The target is the C-terminal domain-containing protein of the sporulation initiation factor Spo0A family from Mediterraneibacter, possibly just one domain of it: MKELDQLMRNVHFSKRYQGYRYLRRCIMLAAEDEERLTMLVKGIYWQVAEEYHQPPCVVERNIRTMRDRAWAKGGKEALEQLTGMSYPWPPSVGELIEIFLEQVKDDESDKSK

The starting binder is an antibody Fv: VH: DVQLQESGPSLVKPSQTLSLTCSVTGDSISSGSWSWIRKFPGNRLEYMGFVYDSDQLYYNPSLKSRISITRDTSKNQYYLDLNSVTTEDTATYYCANSSLDYWGQGTLVTVSA VL: DIVLTQSPATLSVTPGNSVSLSCRASQSVDSVLHWYQQKSHESPRLLIKYATTLLSGIPSRFSGSGSGTDFTLSINSVETEDFGMYFCQQALELPLTFGGGTKLEIK

In silico complex, binder last:
Amino acid sequence: MKELDQLMRNVHFSKRYQGYRYLRRCIMLAAEDEERLTMLVKGIYWQVAEEYHQPPCVVERNIRTMRDRAWAKGGKEALEQLTGMSYPWPPSVGELIEIFLEQVKDDESDKSK
Amino acid sequence: DVQLQESGPSLVKPSQTLSLTCSVTGDSISSGSWSWIRKFPGNRLEYMGFVYDSDQLYYNPSLKSRISITRDTSKNQYYLDLNSVTTEDTATYYCANSSLDYWGQGTLVTVSA
Amino acid sequence: DIVLTQSPATLSVTPGNSVSLSCRASQSVDSVLHWYQQKSHESPRLLIKYATTLLSGIPSRFSGSGSGTDFTLSINSVETEDFGMYFCQQALELPLTFGGGTKLEIK
């Protein structure tokens, strides 16, 4: 998990947005309990919502706001370079959690080798 | 101990702008998101939107072209502006934190010629 | 928008009896549904969050159940201070939406 902030910054996600700390926390929760990704996205948002005293929909909205700003400023190309995949539309918040979770796991696997 | 208090005119003429102030004590408004809700005659509640800052905000689409929610962190206040009001905007207006567990007392605004 | 439909619109009850108030969502809100009480000339008061979690300071005669689209607020042995309006509210999607309310009144 040491590189999560670096991965997020590489796709132009900015810490000035409330959505940054929300998304980072969602990814950390998913990494600690992989079964959360098989749950409805609401379970992850409920936990983060409680920790930050926000409604779950506000948590999701703030993450989307950050995503959309990053997308307009080169985040699409950076994310495509990071994953090797094409994104004709910005990924959903749930997809972002999965994408960054996979990138964090790949980094941990590389270190294990 | 968070307290919220609405202030502003109790009577507004049609076509004018309804402007309300929420004064917050016991917490800094820069630490969270802050909402406006209204209750129509007949007990129907409508969520109007929230503000964190000028980039991180939300307006209910039913009001989007008429509503503005802004803040002044130096006064620890946030504001509602609702343009082009009609008699259908007559309601009790509440300010609240984004999780809606702290509410102001509400202020009745009547829109009448 | 997610529409919340509360029933009945008015519920008349003798103090000491138990009641159940219904809230039905137009689509699943999973368990992200909250219950409020509003008495005359007061602000809404949060009673239950996430369908079942009773807030601190709320009497234990209040309870909530349900998930998905069907939710119930139950009051065991209604007391005179319980009369008023009850609203459900979902926080899964923006805009936040409220039910039309159930008025609990003395029979």

The site combines helical residues, including Gln18, Lys42, Trp46, Glu50, Pro56 to Val58 and Arg61, with loops at Arg16 to Tyr17 and His53 to Pro55. Antibody residues are marked heavy or light and numbered sequentially along each chain; unmarked residues are the target's. All structures and effects on binding here come from computation, not experiment.

The first trial puts glutamate in place of heavy Asp55, which forms a salt bridge from CDR-H2 to Arg16. Predicted binding is essentially unchanged. The longer acid keeps that bridge, reaches Arg69 and hydrogen-bonds to Tyr17, without evident benefit, so the starting design stands.

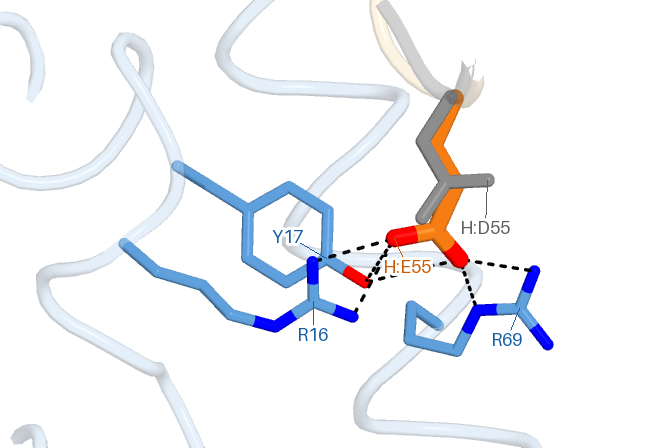
Glutamate in place of heavy Asp55, near Arg16, Tyr17 and Arg69, with the old side chain gray, the new one orange and target residues blue. Here and below, any dashes link polar atoms that lie close in one sampled model; the description keeps to bonds found in a majority of the models.

Next, in CDR-L1, come asparagine in place of light Asp30 and serine in place of light Val32. Both original residues lie against Trp46, and the valine also meets Pro56. Predicted binding is much weaker, with no reliable placement of the antibody. Losing either the charge or the nonpolar cover on those rings could be responsible.

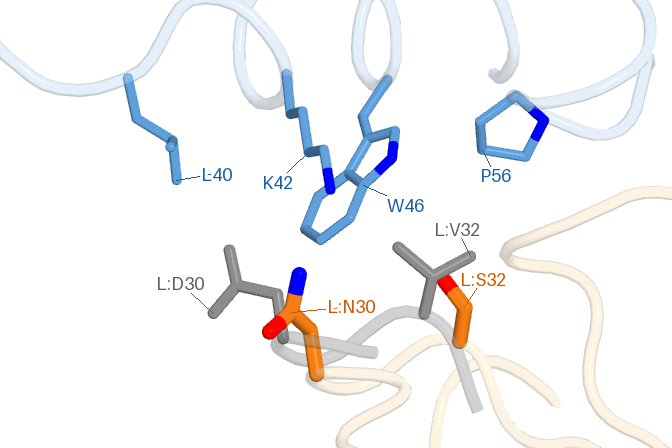
Asparagine at light 30 and serine at light 32, with Leu40, Lys42, Trp46 and Pro56.

Lysine in place of heavy Ser33 alters a CDR-H1 residue that only grazes Gln54. The edit is predicted to impair binding severely, and the complex becomes uncertain. A long, charged side chain may not fit where the serine sits.

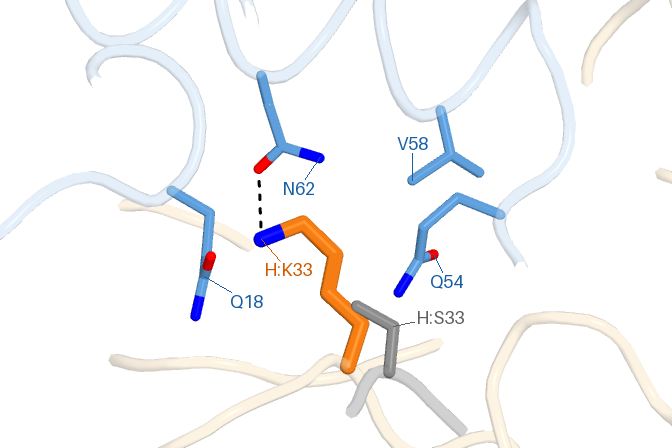
Lysine in place of heavy Ser33, with Gln18, Gln54, Val58 and Asn62.

Heavy Phe50, in CDR-H2, rests against Val58. With alanine in its place, predicted binding is weaker and no dependable pose emerges. A methyl group probably leaves empty the hydrophobic space that the ring fills.

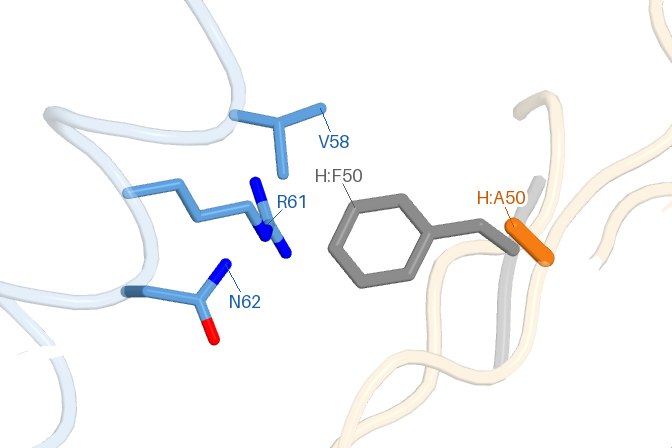
Alanine in place of heavy Phe50, with Val58, Arg61 and Asn62.

The following trial combines valine in place of heavy Phe50 with tryptophan in place of light Val32, changing the partners of Val58 and of Trp46 and Pro56, respectively. Together they are predicted to impair binding greatly, leaving the arrangement unresolved. One may underfill its space and the other overfill it, but their effects cannot be separated.

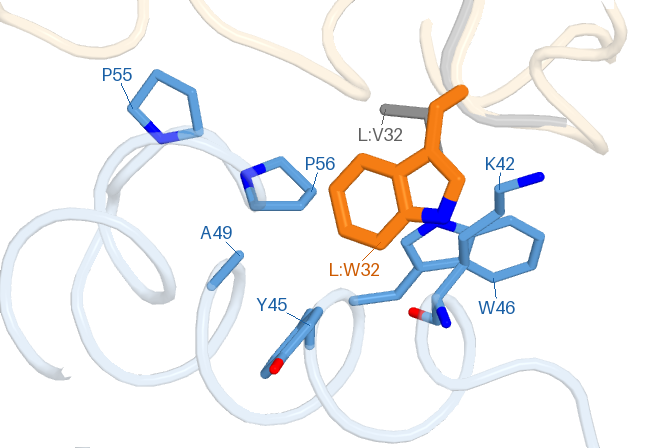
Tryptophan at light 32, laid onto the earlier design's pose, with Lys42, Tyr45, Trp46, Ala49, Pro55 and Pro56.

Tryptophan in place of heavy Tyr58 enlarges the CDR-H2 ring that lies against Arg61. Predicted binding stays about level, and the edit is not kept. The indole also contacts Arg61, although the backbone of heavy Leu57 loses its hydrogen bond to that arginine. Either aromatic face seems an acceptable partner.

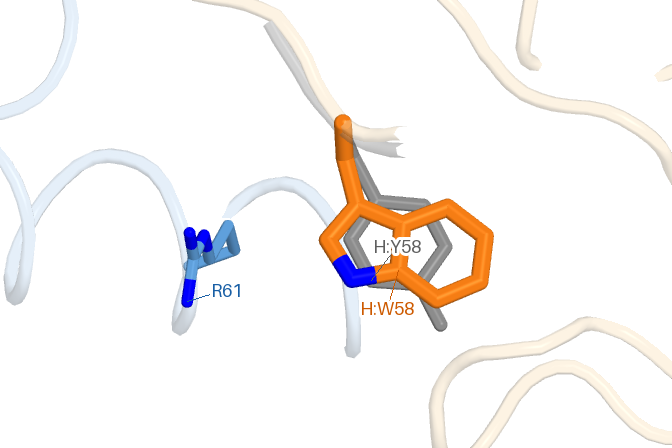
Tryptophan in place of heavy Tyr58, beside Arg61.

Glycine in place of heavy Ser99, in CDR-H3, comes with asparagine in place of light Ser31, in CDR-L1. The heavy serine brushes His53 and Pro55, and the light one Trp46. There is no appreciable change in predicted binding, and neither edit is retained. Both replacements remain marginal to the interface, which may explain the tolerance, while light Ala91 and light Leu96 gain contact with Pro55.

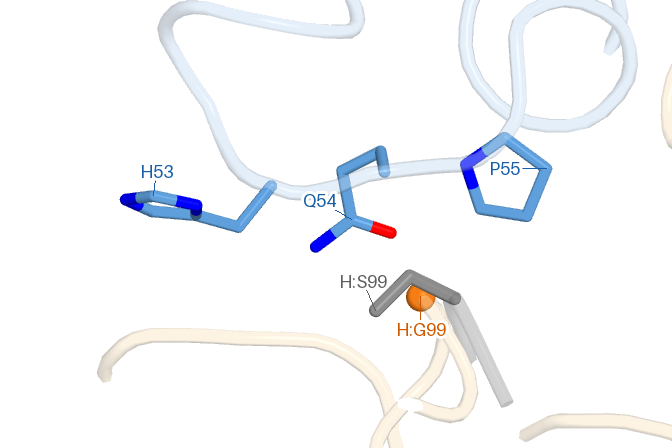
Glycine in place of heavy Ser99, with His53, Gln54 and Pro55.

Arginine in place of heavy Tyr58 again changes the ring beside Arg61. Predicted binding is far weaker, and the antibody has no well-defined position. Since tryptophan is tolerated, the likely trouble is trading an aromatic surface for a positive charge next to another.

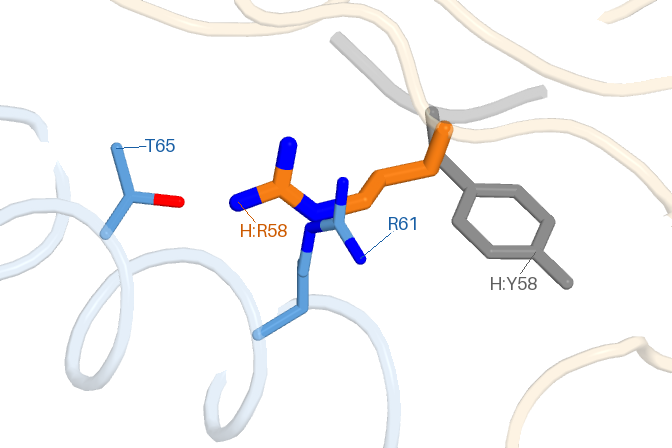
Arginine at heavy 58, laid onto the earlier design's pose, with Arg61 and Thr65.

Heavy Ser98 hydrogen-bonds from CDR-H3 to Gln54. Asparagine in its place is predicted to improve binding, giving a new best design so far. The amide keeps the bond, heavy Ser33 also bonds to Gln54, and light Leu94 and light Leu96 settle against Val58 and Pro55, respectively. Meanwhile, hydrogen bonds from heavy Tyr52 to Gln18 and light Ala91 to Cys57 disappear, as does the contact of light Leu94 with Arg61. The longer polar side chain may seat the interface more favorably overall.

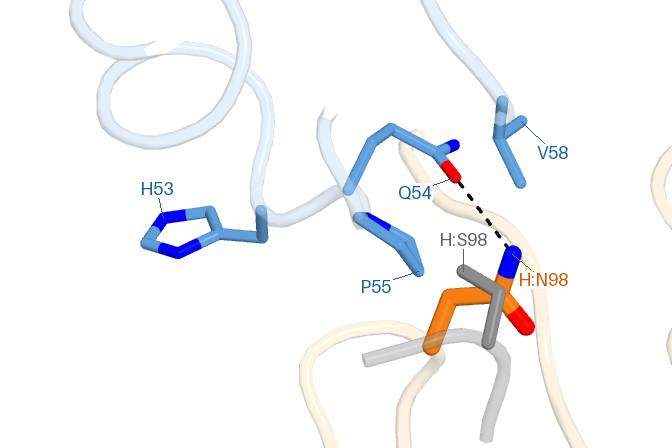
Asparagine in place of heavy Ser98, with His53, Gln54, Pro55 and Val58.

On that design, tyrosine in place of heavy Asp55 and serine in place of heavy Asn98 change the partners of Arg16 and Gln54. Predicted binding drops sharply, with no trustworthy pose. Because the starting design has a defined interface with this serine, suspicion falls mainly on the tyrosine, which cannot form the salt bridge.

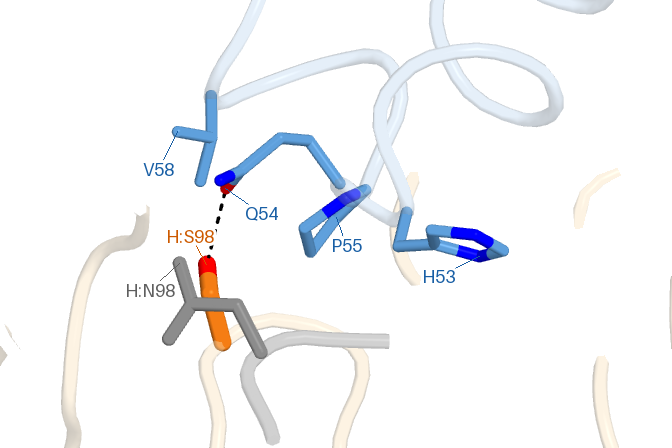
Serine in place of heavy Asn98, with His53, Gln54, Pro55 and Val58.

Aspartate in place of heavy Gly32, a CDR-H1 residue with no consistent target contact, is paired with glutamate in place of heavy Asp55, the partner of Arg16. Predicted binding is stronger, and both edits join the best design so far. Heavy Asp32 hydrogen-bonds to Gln54 as heavy Ser33 lets go, and heavy Glu55 again engages Arg16, Arg69 and Tyr17. Heavy Ser99 and heavy Asp101 now bond to His53, and light Ala91 regains its backbone bond with Cys57, though light Leu96 leaves Pro55. The glutamate alone was neutral earlier, so the aspartate or the combination probably matters.

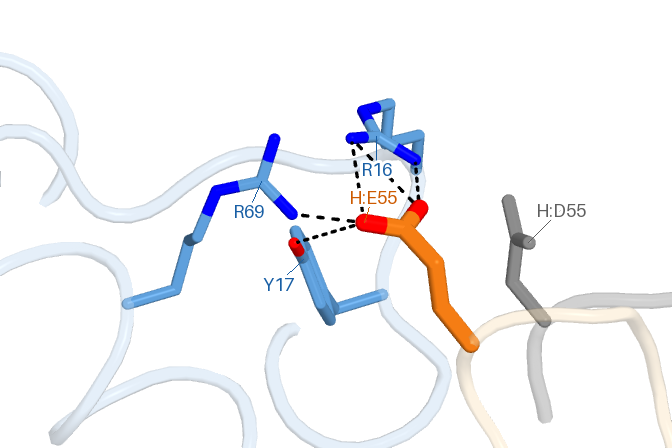
Glutamate in place of heavy Asp55, with Arg16, Tyr17 and Arg69.

Two CDR-H2 edits follow: phenylalanine in place of heavy Tyr52 and glutamate in place of heavy Gln56. In the current design, the tyrosine lies against Gln18 and hydrogen-bonds to it, while the glutamine touches Tyr17 and bonds to the backbone of Arg16 and Gln18. The pair is predicted to impair binding. The phenyl ring still touches Gln18 but cannot bond to it, and the glutamate keeps the Gln18 backbone bond but loses the one to Arg16. Removing either hydrogen-bond donor could explain the cost.

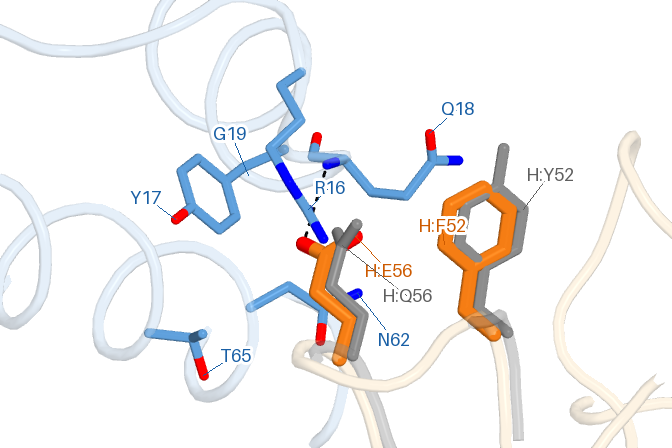
Phenylalanine at heavy 52 and glutamate at heavy 56, with Arg16, Tyr17, Gln18, Gly19, Asn62 and Thr65.

Threonine in place of heavy Tyr52, the partner of Gln18, is tried with isoleucine in place of light Val32, which meets Trp46 and Pro56. Predicted binding is much weaker, and the complex cannot be modelled with assurance. Threonine may be too short to reach Gln18, or isoleucine may crowd its neighbors.

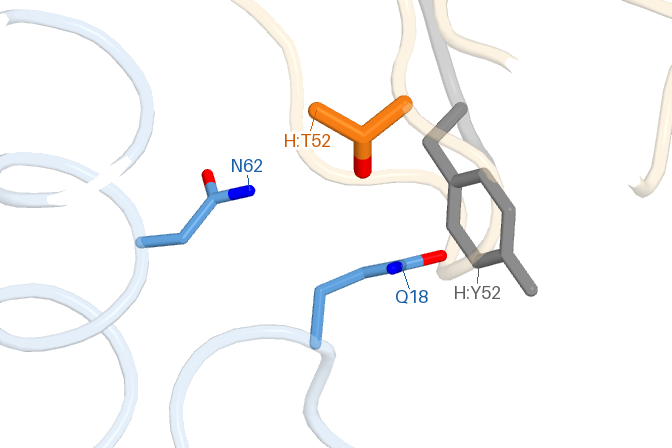
Threonine at heavy 52, laid onto the earlier design's pose, with Gln18 and Asn62.

Next come alanine in place of heavy Ser99, which now touches and hydrogen-bonds to His53, and phenylalanine in place of light Ser31, which lies against Trp46. These edits are predicted to improve binding and are carried forward. The alanine stays against His53 without the bond, and the phenylalanine spans Trp46 and Lys42. Added nonpolar burial is a plausible reason, though neither edit is tested alone.

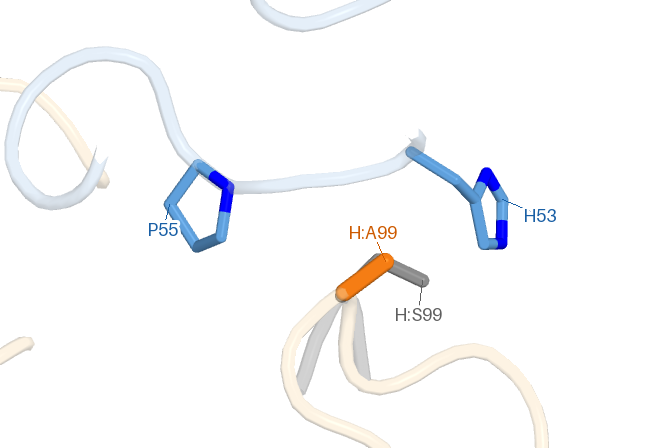
Alanine in place of heavy Ser99, with His53 and Pro55.

Tyrosine in place of heavy Asp32 and methionine in place of heavy Tyr52 alter hydrogen-bond partners of Gln54 and Gln18, respectively. Predicted binding is weaker than for the best design so far. The new tyrosine leans on His53 and the methionine on Gln18 and Asn62, but neither preserves its predecessor's bond. Heavy Ser33 bonds to Gln54 again, while heavy Phe50 and light Leu94 lose contact with Arg61. Nonpolar contact seems a poor substitute at one or both edited positions.

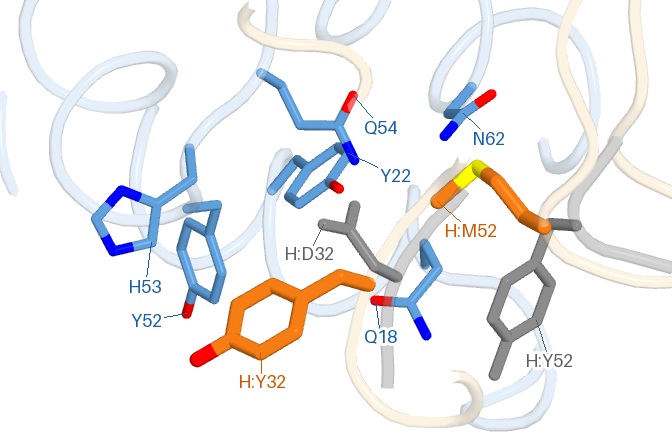
Tyrosine at heavy 32 and methionine at heavy 52, with the target's Gln18, Tyr22, Tyr52, His53, Gln54 and Asn62.

The best design overall carries heavy Asp32, Glu55, Asn98 and Ala99, together with light Phe31. Its modelled interface is well defined, and predicted binding is far stronger than at the start.

Its sequence is: VH: DVQLQESGPSLVKPSQTLSLTCSVTGDSISSDSWSWIRKFPGNRLEYMGFVYDSEQLYYNPSLKSRISITRDTSKNQYYLDLNSVTTEDTATYYCANNALDYWGQGTLVTVSA VL: DIVLTQSPATLSVTPGNSVSLSCRASQSVDFVLHWYQQKSHESPRLLIKYATTLLSGIPSRFSGSGSGTDFTLSINSVETEDFGMYFCQQALELPLTFGGGTKLEIK

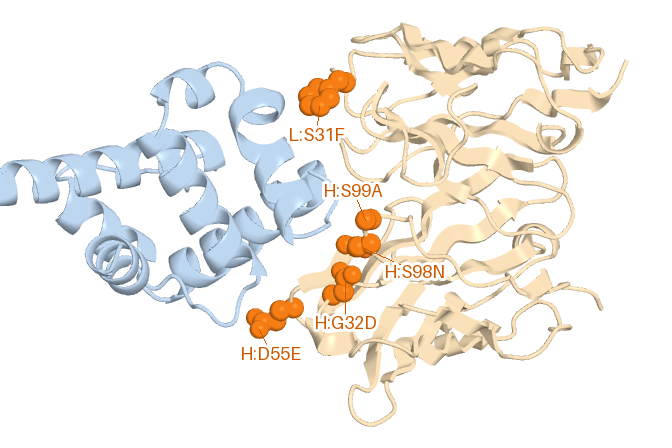
The final complex, with the target pale blue, the binder pale orange and side chains that differ from the start as orange spheres.

For this target, the predictions favor polar partners along the loops: an acid at heavy 55 for Arg16, asparagine at heavy 98 and probably aspartate at heavy 32 for Gln54, and retention of heavy Tyr52 and heavy Gln56 around Gln18. On the helices, they favor aromatic rings at heavy 50 for Val58 and heavy 58 for Arg61, with compact light Val32 against Pro56. Light Phe31 over Trp46 and Lys42 is favored together with heavy Ala99 beside His53. Salt bridges from light Asp30 to Lys42 and light Lys49 to Glu50 add to the modelled interface. The predictions argue against lysine at heavy 33, arginine at heavy 58, shrinking heavy 50 and removing the acid at heavy 55. Every replacement of heavy Tyr52 or light Val32 also fares worse, though always alongside another edit.